Side-chain requirements of a minibinder against a bacterial DUF7831 domain-containing protein

The target, a bacterial DUF7831 domain-containing protein or one domain of it, has the sequence: MERIITEEYLIENPTHIFVFGDNLLRKGKKGASELRDLPNVLGFITKKYPNYKDSSYYHPEEYKTVFENEFDMLTAMIQVKHDNIFLISKLGSGLANKYGIWEKIICNRLKELIEVDNVEFLFDFEN

The starting design, an 83-residue minibinder, has the sequence: NILLKYLKELFKIISDGDGLRLPQDVFEIINKARSGSSNKDIIKSLEKLSKKVKKEKKEHPGNTTYKRALKLIKKIIKYLKKQ

Here is the predicted structure of the unmutated complex.
Amino acid sequence: MERIITEEYLIENPTHIFVFGDNLLRKGKKGASELRDLPNVLGFITKKYPNYKDSSYYHPEEYKTVFENEFDMLTAMIQVKHDNIFLISKLGSGLANKYGIWEKIICNRLKELIEVDNVEFLFDFEN
Amino acid sequence: NILLKYLKELFKIISDGDGLRLPQDVFEIINKARSGSSNKDIIKSLEKLSKKVKKEKKEHPGNTTYKRALKLIKKIIKYLKKQ
């Protein structure tokens, strides 16, 4: 079951950081990115452009390096911000998953964070 | 790599500040360095970062994080110009 994070929740819980799927331009406010302008949100690149064209979605082969850079950034943030709780959405599971990046790249790497004390998943891995 | 060591130190310093955008900006510079971007390109990115850090310093006058970050940014730029 996926938890829905609201603007009110993030305002009331300033030490919680919402991690959402983003594009290379870091633009657009559809879906989870509508919270983009709040101070306690963190974009994680899962698509190229903020549109619905096929060219906006990564194939797994080209996403691997992009993902590793983003995953290194996320884990570095988690390590230095001990007093914050990172609320991780199901990155790359929606439209960004057009070519299977969730199953082939993202899911297994996010599972590495299950035992991390200041990480909370907003979804169930088995669903 | 001396440059990556400096940039990672900058990331740790700036992460003590408020918000997530400046630390994310620093990590983008780390990624440029790891991919072999030229010293000129890295200096340009650091100069843009310096302007953003100066803005945050004005908005948070009691926070010494930004003064420390600016000091390190200047040191890194000097290092890169000597290479």

The site on the target includes a helical surface bearing Asn69, Asp72, Met73, Ala76, Met77 and Val80, followed by Lys81 in a loop. Beside it lie the strand residues Ile17, Val41, Leu42 and Gly43 and the loop residues Arg26 and Asn40. The binder meets this site with its first two helices and the loop between them.

All structures and changes in binding described here are computed predictions, not measurements. Each step makes one or more swaps in the reference, the best design so far, which at first is the starting design.

Step 1. The swap F11L alters the binder's first helix, where Phe11 rests against Ala76, Met77 and Val80 of the target. After this change, the binder is predicted to hold the target far more loosely than the reference does. No reliable bound arrangement emerges. Leucine is still hydrophobic, so the loss suggests that this patch needs the reach or flat shape of the ring.

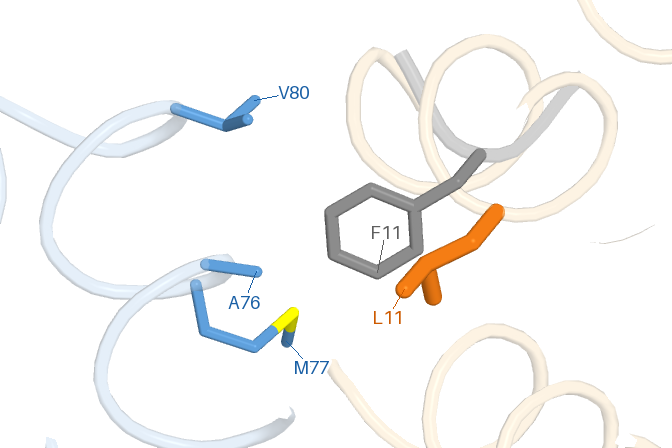
The F11L swap beside target Ala76, Met77 and Val80, with the old side chain gray, the new one orange and target residues blue. Each close-up shows one of several predicted models, with close polar atoms joined by dashes; a bond that most other predictions lack is treated as absent in the text.

Step 2. F11A reduces the same side chain, which covers target Ala76, Met77 and Val80, to a methyl group. Set against the reference, the variant's predicted binding is far inferior. Ala11 makes no lasting contact, and new backbone hydrogen bonds, from binder Gly17 to target Lys81 and binder Phe27 to target Asn69, do not compensate. The hydrophobic patch is probably left poorly covered.

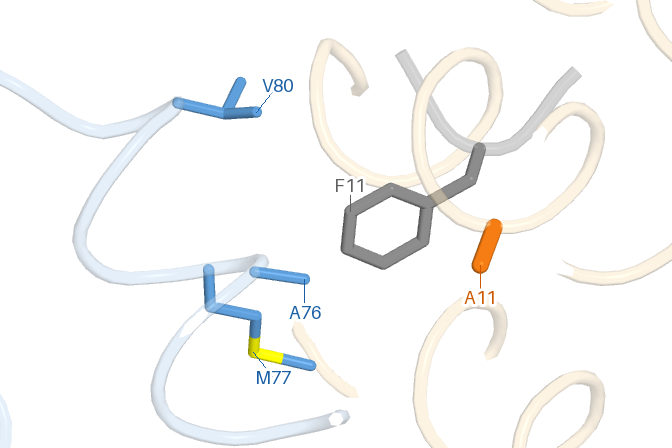
The F11A swap with target Ala76, Met77 and Val80.

Step 3. K12R+F27D changes binder Lys12, which only grazes target Val80, and Phe27 of the second helix, which lies against target Asp72, Met73 and Ala76. The pair greatly weakens predicted binding, and the binder cannot be placed with confidence. The swaps are not separated, but F27D is the likelier cause, since it removes a hydrophobic contact and brings a negative charge near Asp72.

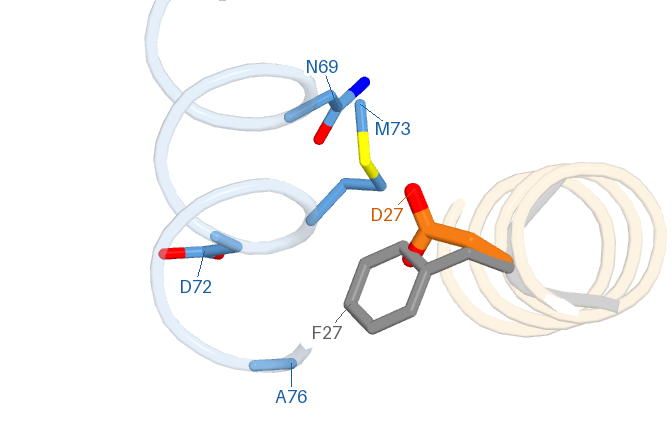
The F27D swap, laid onto the earlier design's pose, with target Asn69, Asp72, Met73 and Ala76.

Step 4. Consider F11Y+F27L, which replaces both binder rings along the target helix, Phe11 at Ala76, Met77 and Val80, and Phe27 at Asp72, Met73 and Ala76. Relative to the reference, predicted affinity is sharply lowered, and the placement is again uncertain. Tyrosine may bring its hydroxyl into nonpolar surroundings, but this step alone cannot apportion the loss.

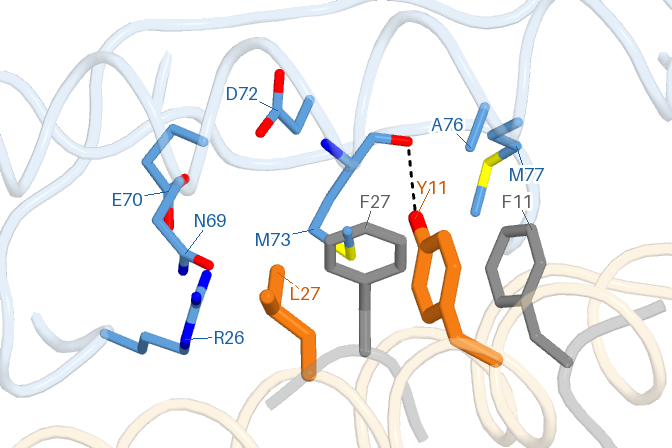
The F11Y and F27L swaps, with target residues including Asp72, Met73, Ala76 and Met77.

Step 5. R21N+F27Y replaces binder Arg21, which has no persistent target contact, and adds a hydroxyl to the ring that touches target Asp72, Met73 and Ala76. Given these swaps, predicted binding drops. Tyr27 keeps the same neighbours, Asn21 stays unengaged, and binder Gln24 comes to rest on target Arg26. The contacts do not explain the decline, which could reflect an awkward hydroxyl or the loss of the arginine.

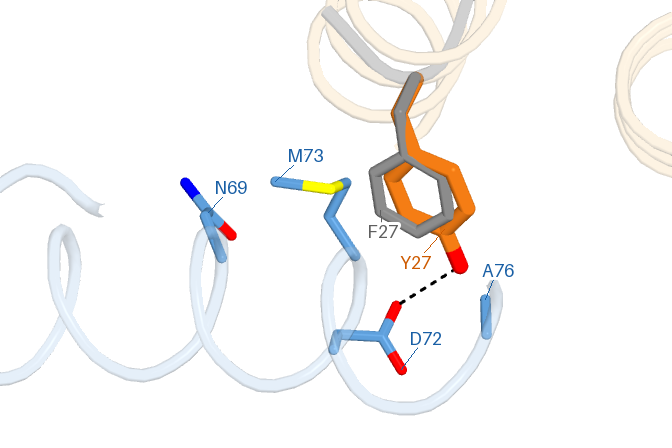
The F27Y swap with target Asn69, Asp72, Met73 and Ala76.

Step 6. E59A removes a charge from the binder's third helix, where Glu59 makes no regular contact with the target. Afterwards, the binder is expected to hold on about as tightly as the reference. Ala59 is equally uninvolved, as befits a position away from the interface, and the reference is retained.

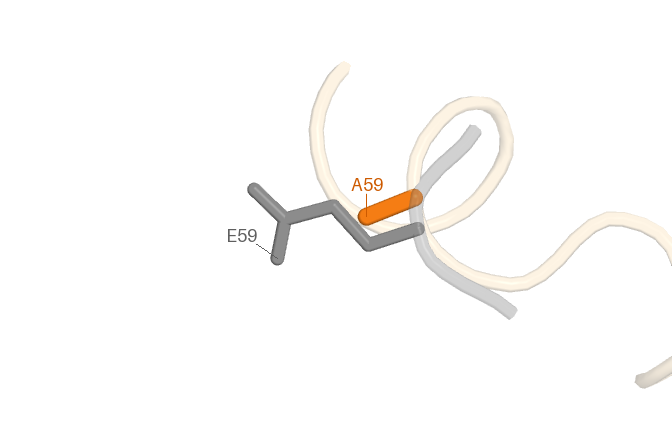
The E59A swap, with no target residue close enough to be drawn.

Step 7. F27L now appears alone, replacing the binder ring that contacts target Asp72, Met73 and Ala76. The variant's computed binding is essentially indistinguishable from that of the reference, which is kept. Leu27 still touches Met73 and Ala76. Binder Leu20 trades target Val41 and Leu42 for Met77, which Phe11 leaves, while the backbones of binder Gly17 and Gly19 hydrogen-bond to target Lys81. Position 27 apparently needs hydrophobic contact but no ring, which points to F11Y as the main liability in step 4.

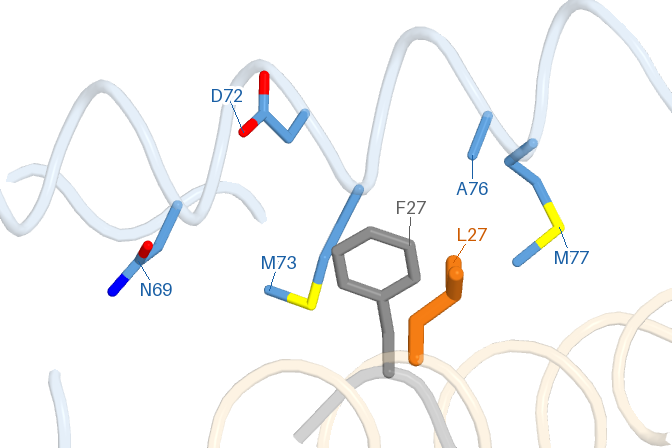
The F27L swap with target Asn69, Asp72, Met73, Ala76 and Met77.

Step 8. R34Y acts further along the binder's second helix, where Arg34 forms a salt bridge with target Asp72. The swap weakens predicted binding severely. Tyr34 settles against target Thr65 and Asn69, and the binder's loop gains backbone hydrogen bonds to Lys81. However, binder Gln24 loses its hydrogen bond to the backbone of target Gly43, Phe27 leaves Ala76, and Asn31 leaves Asn69. The charge pair may therefore help to hold the whole helix in place.

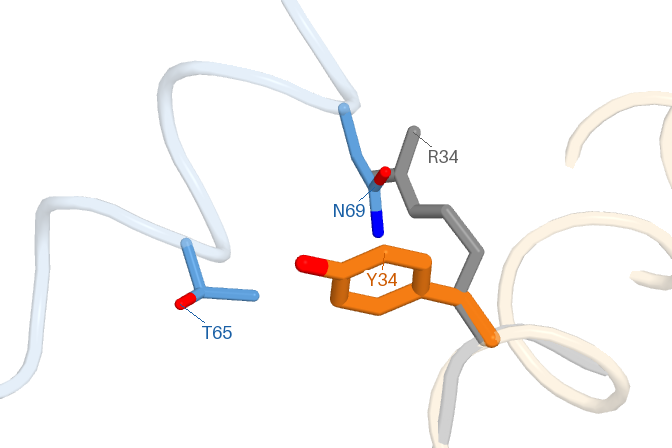
The R34Y swap, with the old binder laid onto the new pose, beside target Thr65 and Asn69.

Step 9. Consider F11M, which puts a long, flexible side chain where the binder's ring meets target Ala76, Met77 and Val80. Predicted affinity falls far below that of the reference, and no dependable complex is obtained. Taken with leucine, this suggests that hydrophobicity and length cannot stand in for a rigid aromatic face.

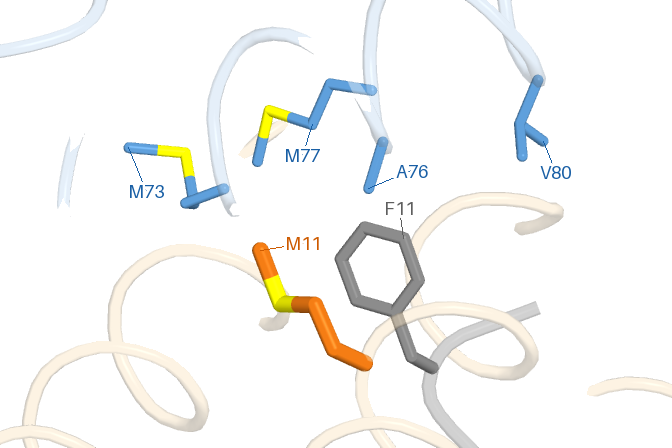
The F11M swap with target Met73, Ala76, Met77 and Val80.

Step 10. F11Y+R34A alters both the binder ring on target Ala76, Met77 and Val80 and the arginine paired with target Asp72. With these swaps, predicted binding drops steeply, leaving the binder's position unresolved. Either could suffice, since the tyrosine adds polarity at a hydrophobic patch and the alanine cannot form a salt bridge.

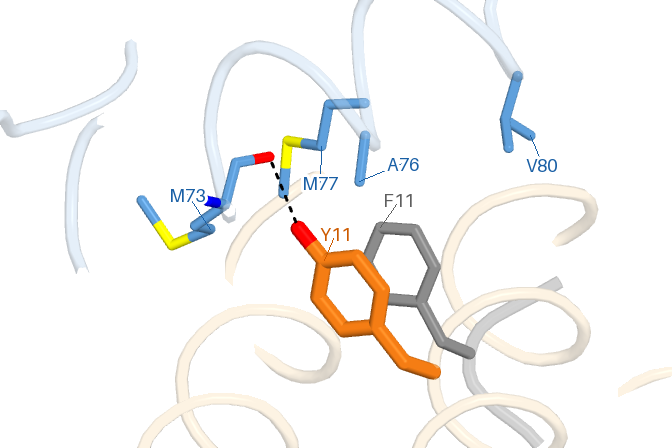
The F11Y swap with target Met73, Ala76, Met77 and Val80.

Step 11. F27W enlarges the binder side chain lying on target Asp72, Met73 and Ala76. The resulting binder is predicted to hold the target more loosely than the reference does. Trp27 retains these contacts and adds a hydrogen bond to the backbone of target Asn69, but binder Phe11 loses touch with Val80. Since leucine is tolerated here, the extra bulk plausibly disturbs the fit by more than the new bond repays.

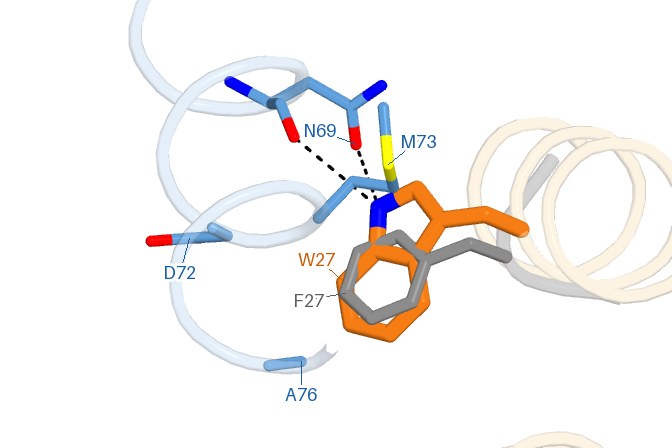
The F27W swap with target Asn69, Asp72, Met73 and Ala76.

Step 12. F11Y+L20R changes binder Phe11, on target Ala76, Met77 and Val80, together with the loop residue Leu20, which nestles among target Ile17, Asn40, Val41, Leu42 and Lys81. Against the reference, the variant's predicted binding proves far inferior, with no trustworthy placement. Arginine seems ill suited to a largely hydrophobic recess bordered by a lysine. Its own effect is unknown, however, because the other variants carrying F11Y fare just as poorly.

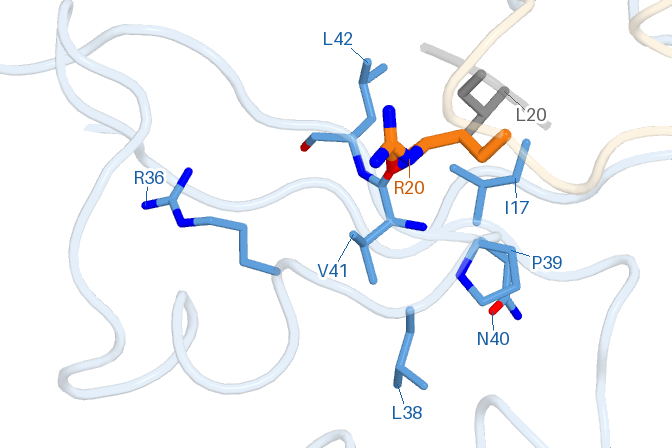
The L20R swap, with target residues including Ile17, Asn40, Val41 and Leu42.

Step 13. P23A+N31V changes two residues of the binder's second helix, Pro23 on target Met77 and Asn31 on target Asn69. The pair has no appreciable effect on predicted binding and is not carried forward. Val31 still meets Asn69, whereas Ala23 scarcely reaches Met77. Binder Phe11 loses Val80, and Leu20 loses Val41 and Leu42. Both swapped positions appear to accept a compact nonpolar substitute, although opposing effects could cancel.

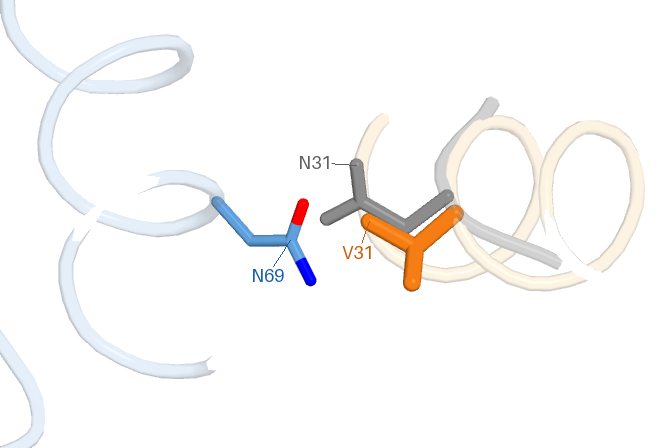
The N31V swap with target Asn69.

Step 14. Consider K8F, about a helical turn before binder Phe11, where Lys8 has no sustained contact with the target. Relative to the reference, predicted affinity is raised, and this variant becomes the new reference. Phe8 does not engage the target either, and the only contact gained is between binder Gln24 and target Arg26. The contacts offer little explanation, though the new ring might steady the first helix or its neighbour Phe11.

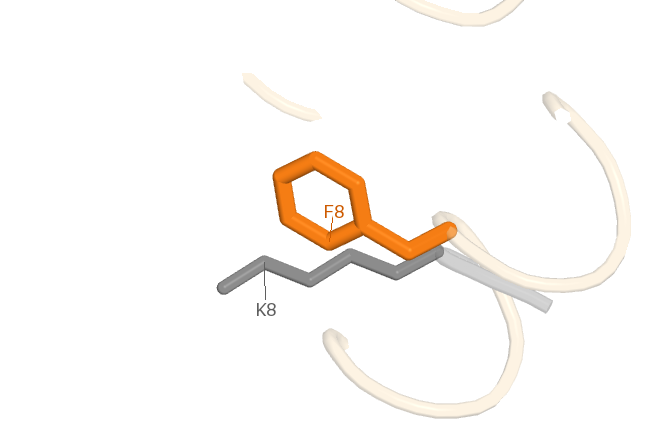
The K8F swap, with no target residue close enough to be drawn.

Step 15. S15Y, made on the design carrying K8F, enlarges binder Ser15, whose backbone hydrogen-bonds to target Lys81. Given this swap, predicted binding drops sharply. Tyr15 keeps that bond, forms another to the backbone of target Met77, and lies against Met77, Val80 and Lys81. Meanwhile binder Leu20 loses Lys81, Pro23 loses Met77, and Gln24 exchanges Arg26 for Leu42 and Met73. The ring seems to win its contacts by displacing neighbours that fit better.

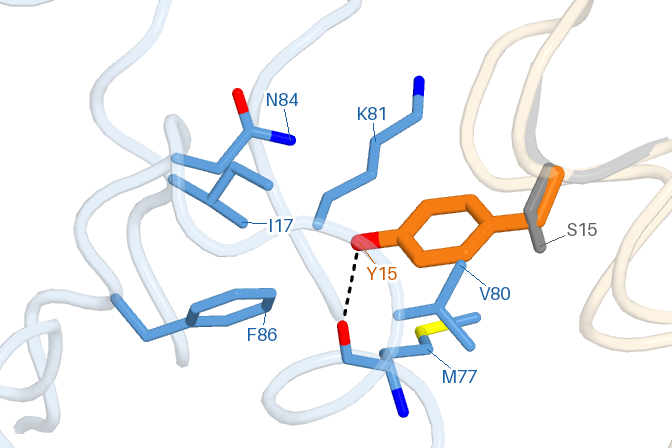
The S15Y swap, with target residues including Met77, Val80 and Lys81.

Step 16. P23F places a ring where binder Pro23 touches target Met77. After this swap, the binder is expected to hold on far more loosely than the reference. Phe23 reaches Met77, Val80 and Lys81, while binder Leu20 loses target Leu42 and Gln24 shifts from Arg26 to Leu42. As at position 15, bulk probably crowds this part of the site, and the loss of proline's backbone constraint may also contribute.

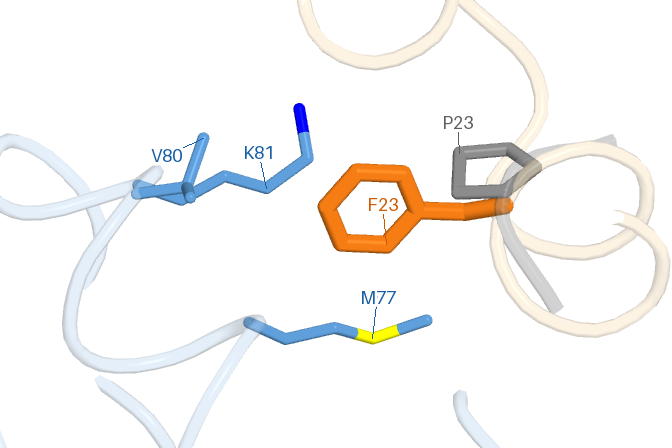
The P23F swap with target Met77, Val80 and Lys81.

Step 17. S15A+D16K alters the end of the binder's first helix, where the Ser15 backbone bonds to target Lys81 and Asp16 has no stable contact. Compared with the reference, the variant's predicted binding is superior, and it becomes the reference in turn. Ala15 preserves the backbone bond, and both new residues touch target Val80, which Phe11 relinquishes. Binder Gly19 gains a backbone hydrogen bond to Lys81, and Leu20 gains Met77. The alanine methyl and the lysine's aliphatic stem may cover Val80 without crowding it, but neither swap can be credited separately.

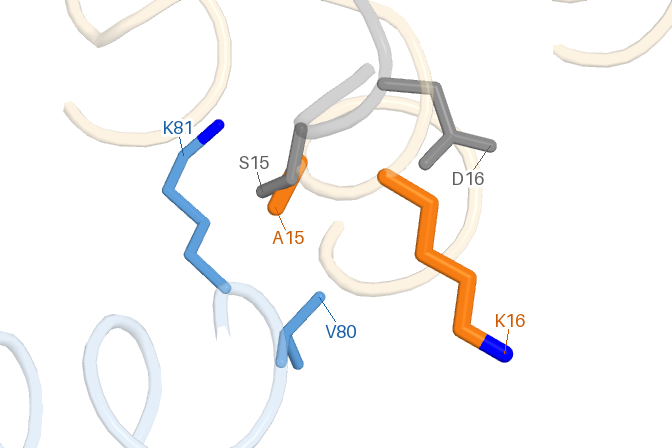
The S15A and D16K swaps with target Val80 and Lys81.

Step 18. H60Y+R68D changes binder His60, in a loop, and Arg68, in the fourth helix, neither of which maintains contact with the target. The pair weakens predicted binding and is not kept. The new residues also stay clear of the target. Even so, binder Lys16 loses Val80 and Gly19 loses its bond to Lys81, while Phe11 regains Val80 and Arg21 meets target Arg26. The cause is unclear and may lie in the binder's own fold or charge.

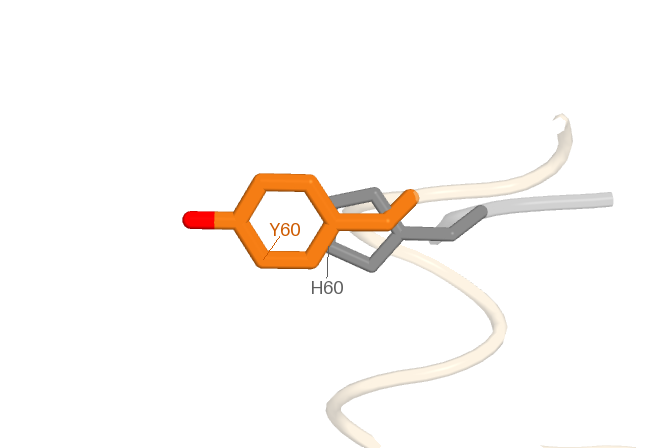
The H60Y swap, with no target residue close enough to be drawn.

The best design overall is that of step 17, carrying K8F+S15A+D16K. It has a confidently modelled interface and is predicted to bind better than the starting design.

Its sequence is: NILLKYLFELFKIIAKGDGLRLPQDVFEIINKARSGSSNKDIIKSLEKLSKKVKKEKKEHPGNTTYKRALKLIKKIIKYLKKQ

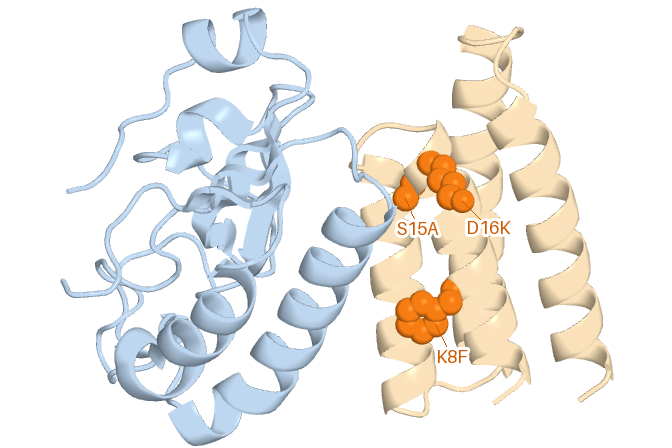
The final complex, with the target pale blue, the binder pale orange and the side chains that differ from the start as orange spheres.

The predictions favor a binder that covers the target's hydrophobic helical face with closely fitted side chains. Binder position 11, over Ala76 and Met77, calls for phenylalanine: leucine, methionine and alanine are all disfavored, as is every combination containing tyrosine. Position 27, by Met73, takes phenylalanine or leucine. Arg34 is best kept opposite Asp72, and Leu20 in the recess by Ile17, Val41 and Leu42, though the latter is never varied alone. Binder Gln24, bonded to the Gly43 backbone, and Glu28, paired with Arg26, persist but are untested.

Near target Met77, Val80 and Lys81, the predictions favor small residues at binder positions 15 and 23, with Ala15 accompanied by Lys16 and the loop backbone free to bond to Lys81. Phenylalanine is preferred at position 8 despite making no direct contact. The changes to avoid are aromatic bulk at 15 or 23, tryptophan and probably polar groups at 27, and loss of the positive charge at 34. At this site, a larger side chain that adds contacts of its own repeatedly lowers predicted binding while its neighbours lose theirs.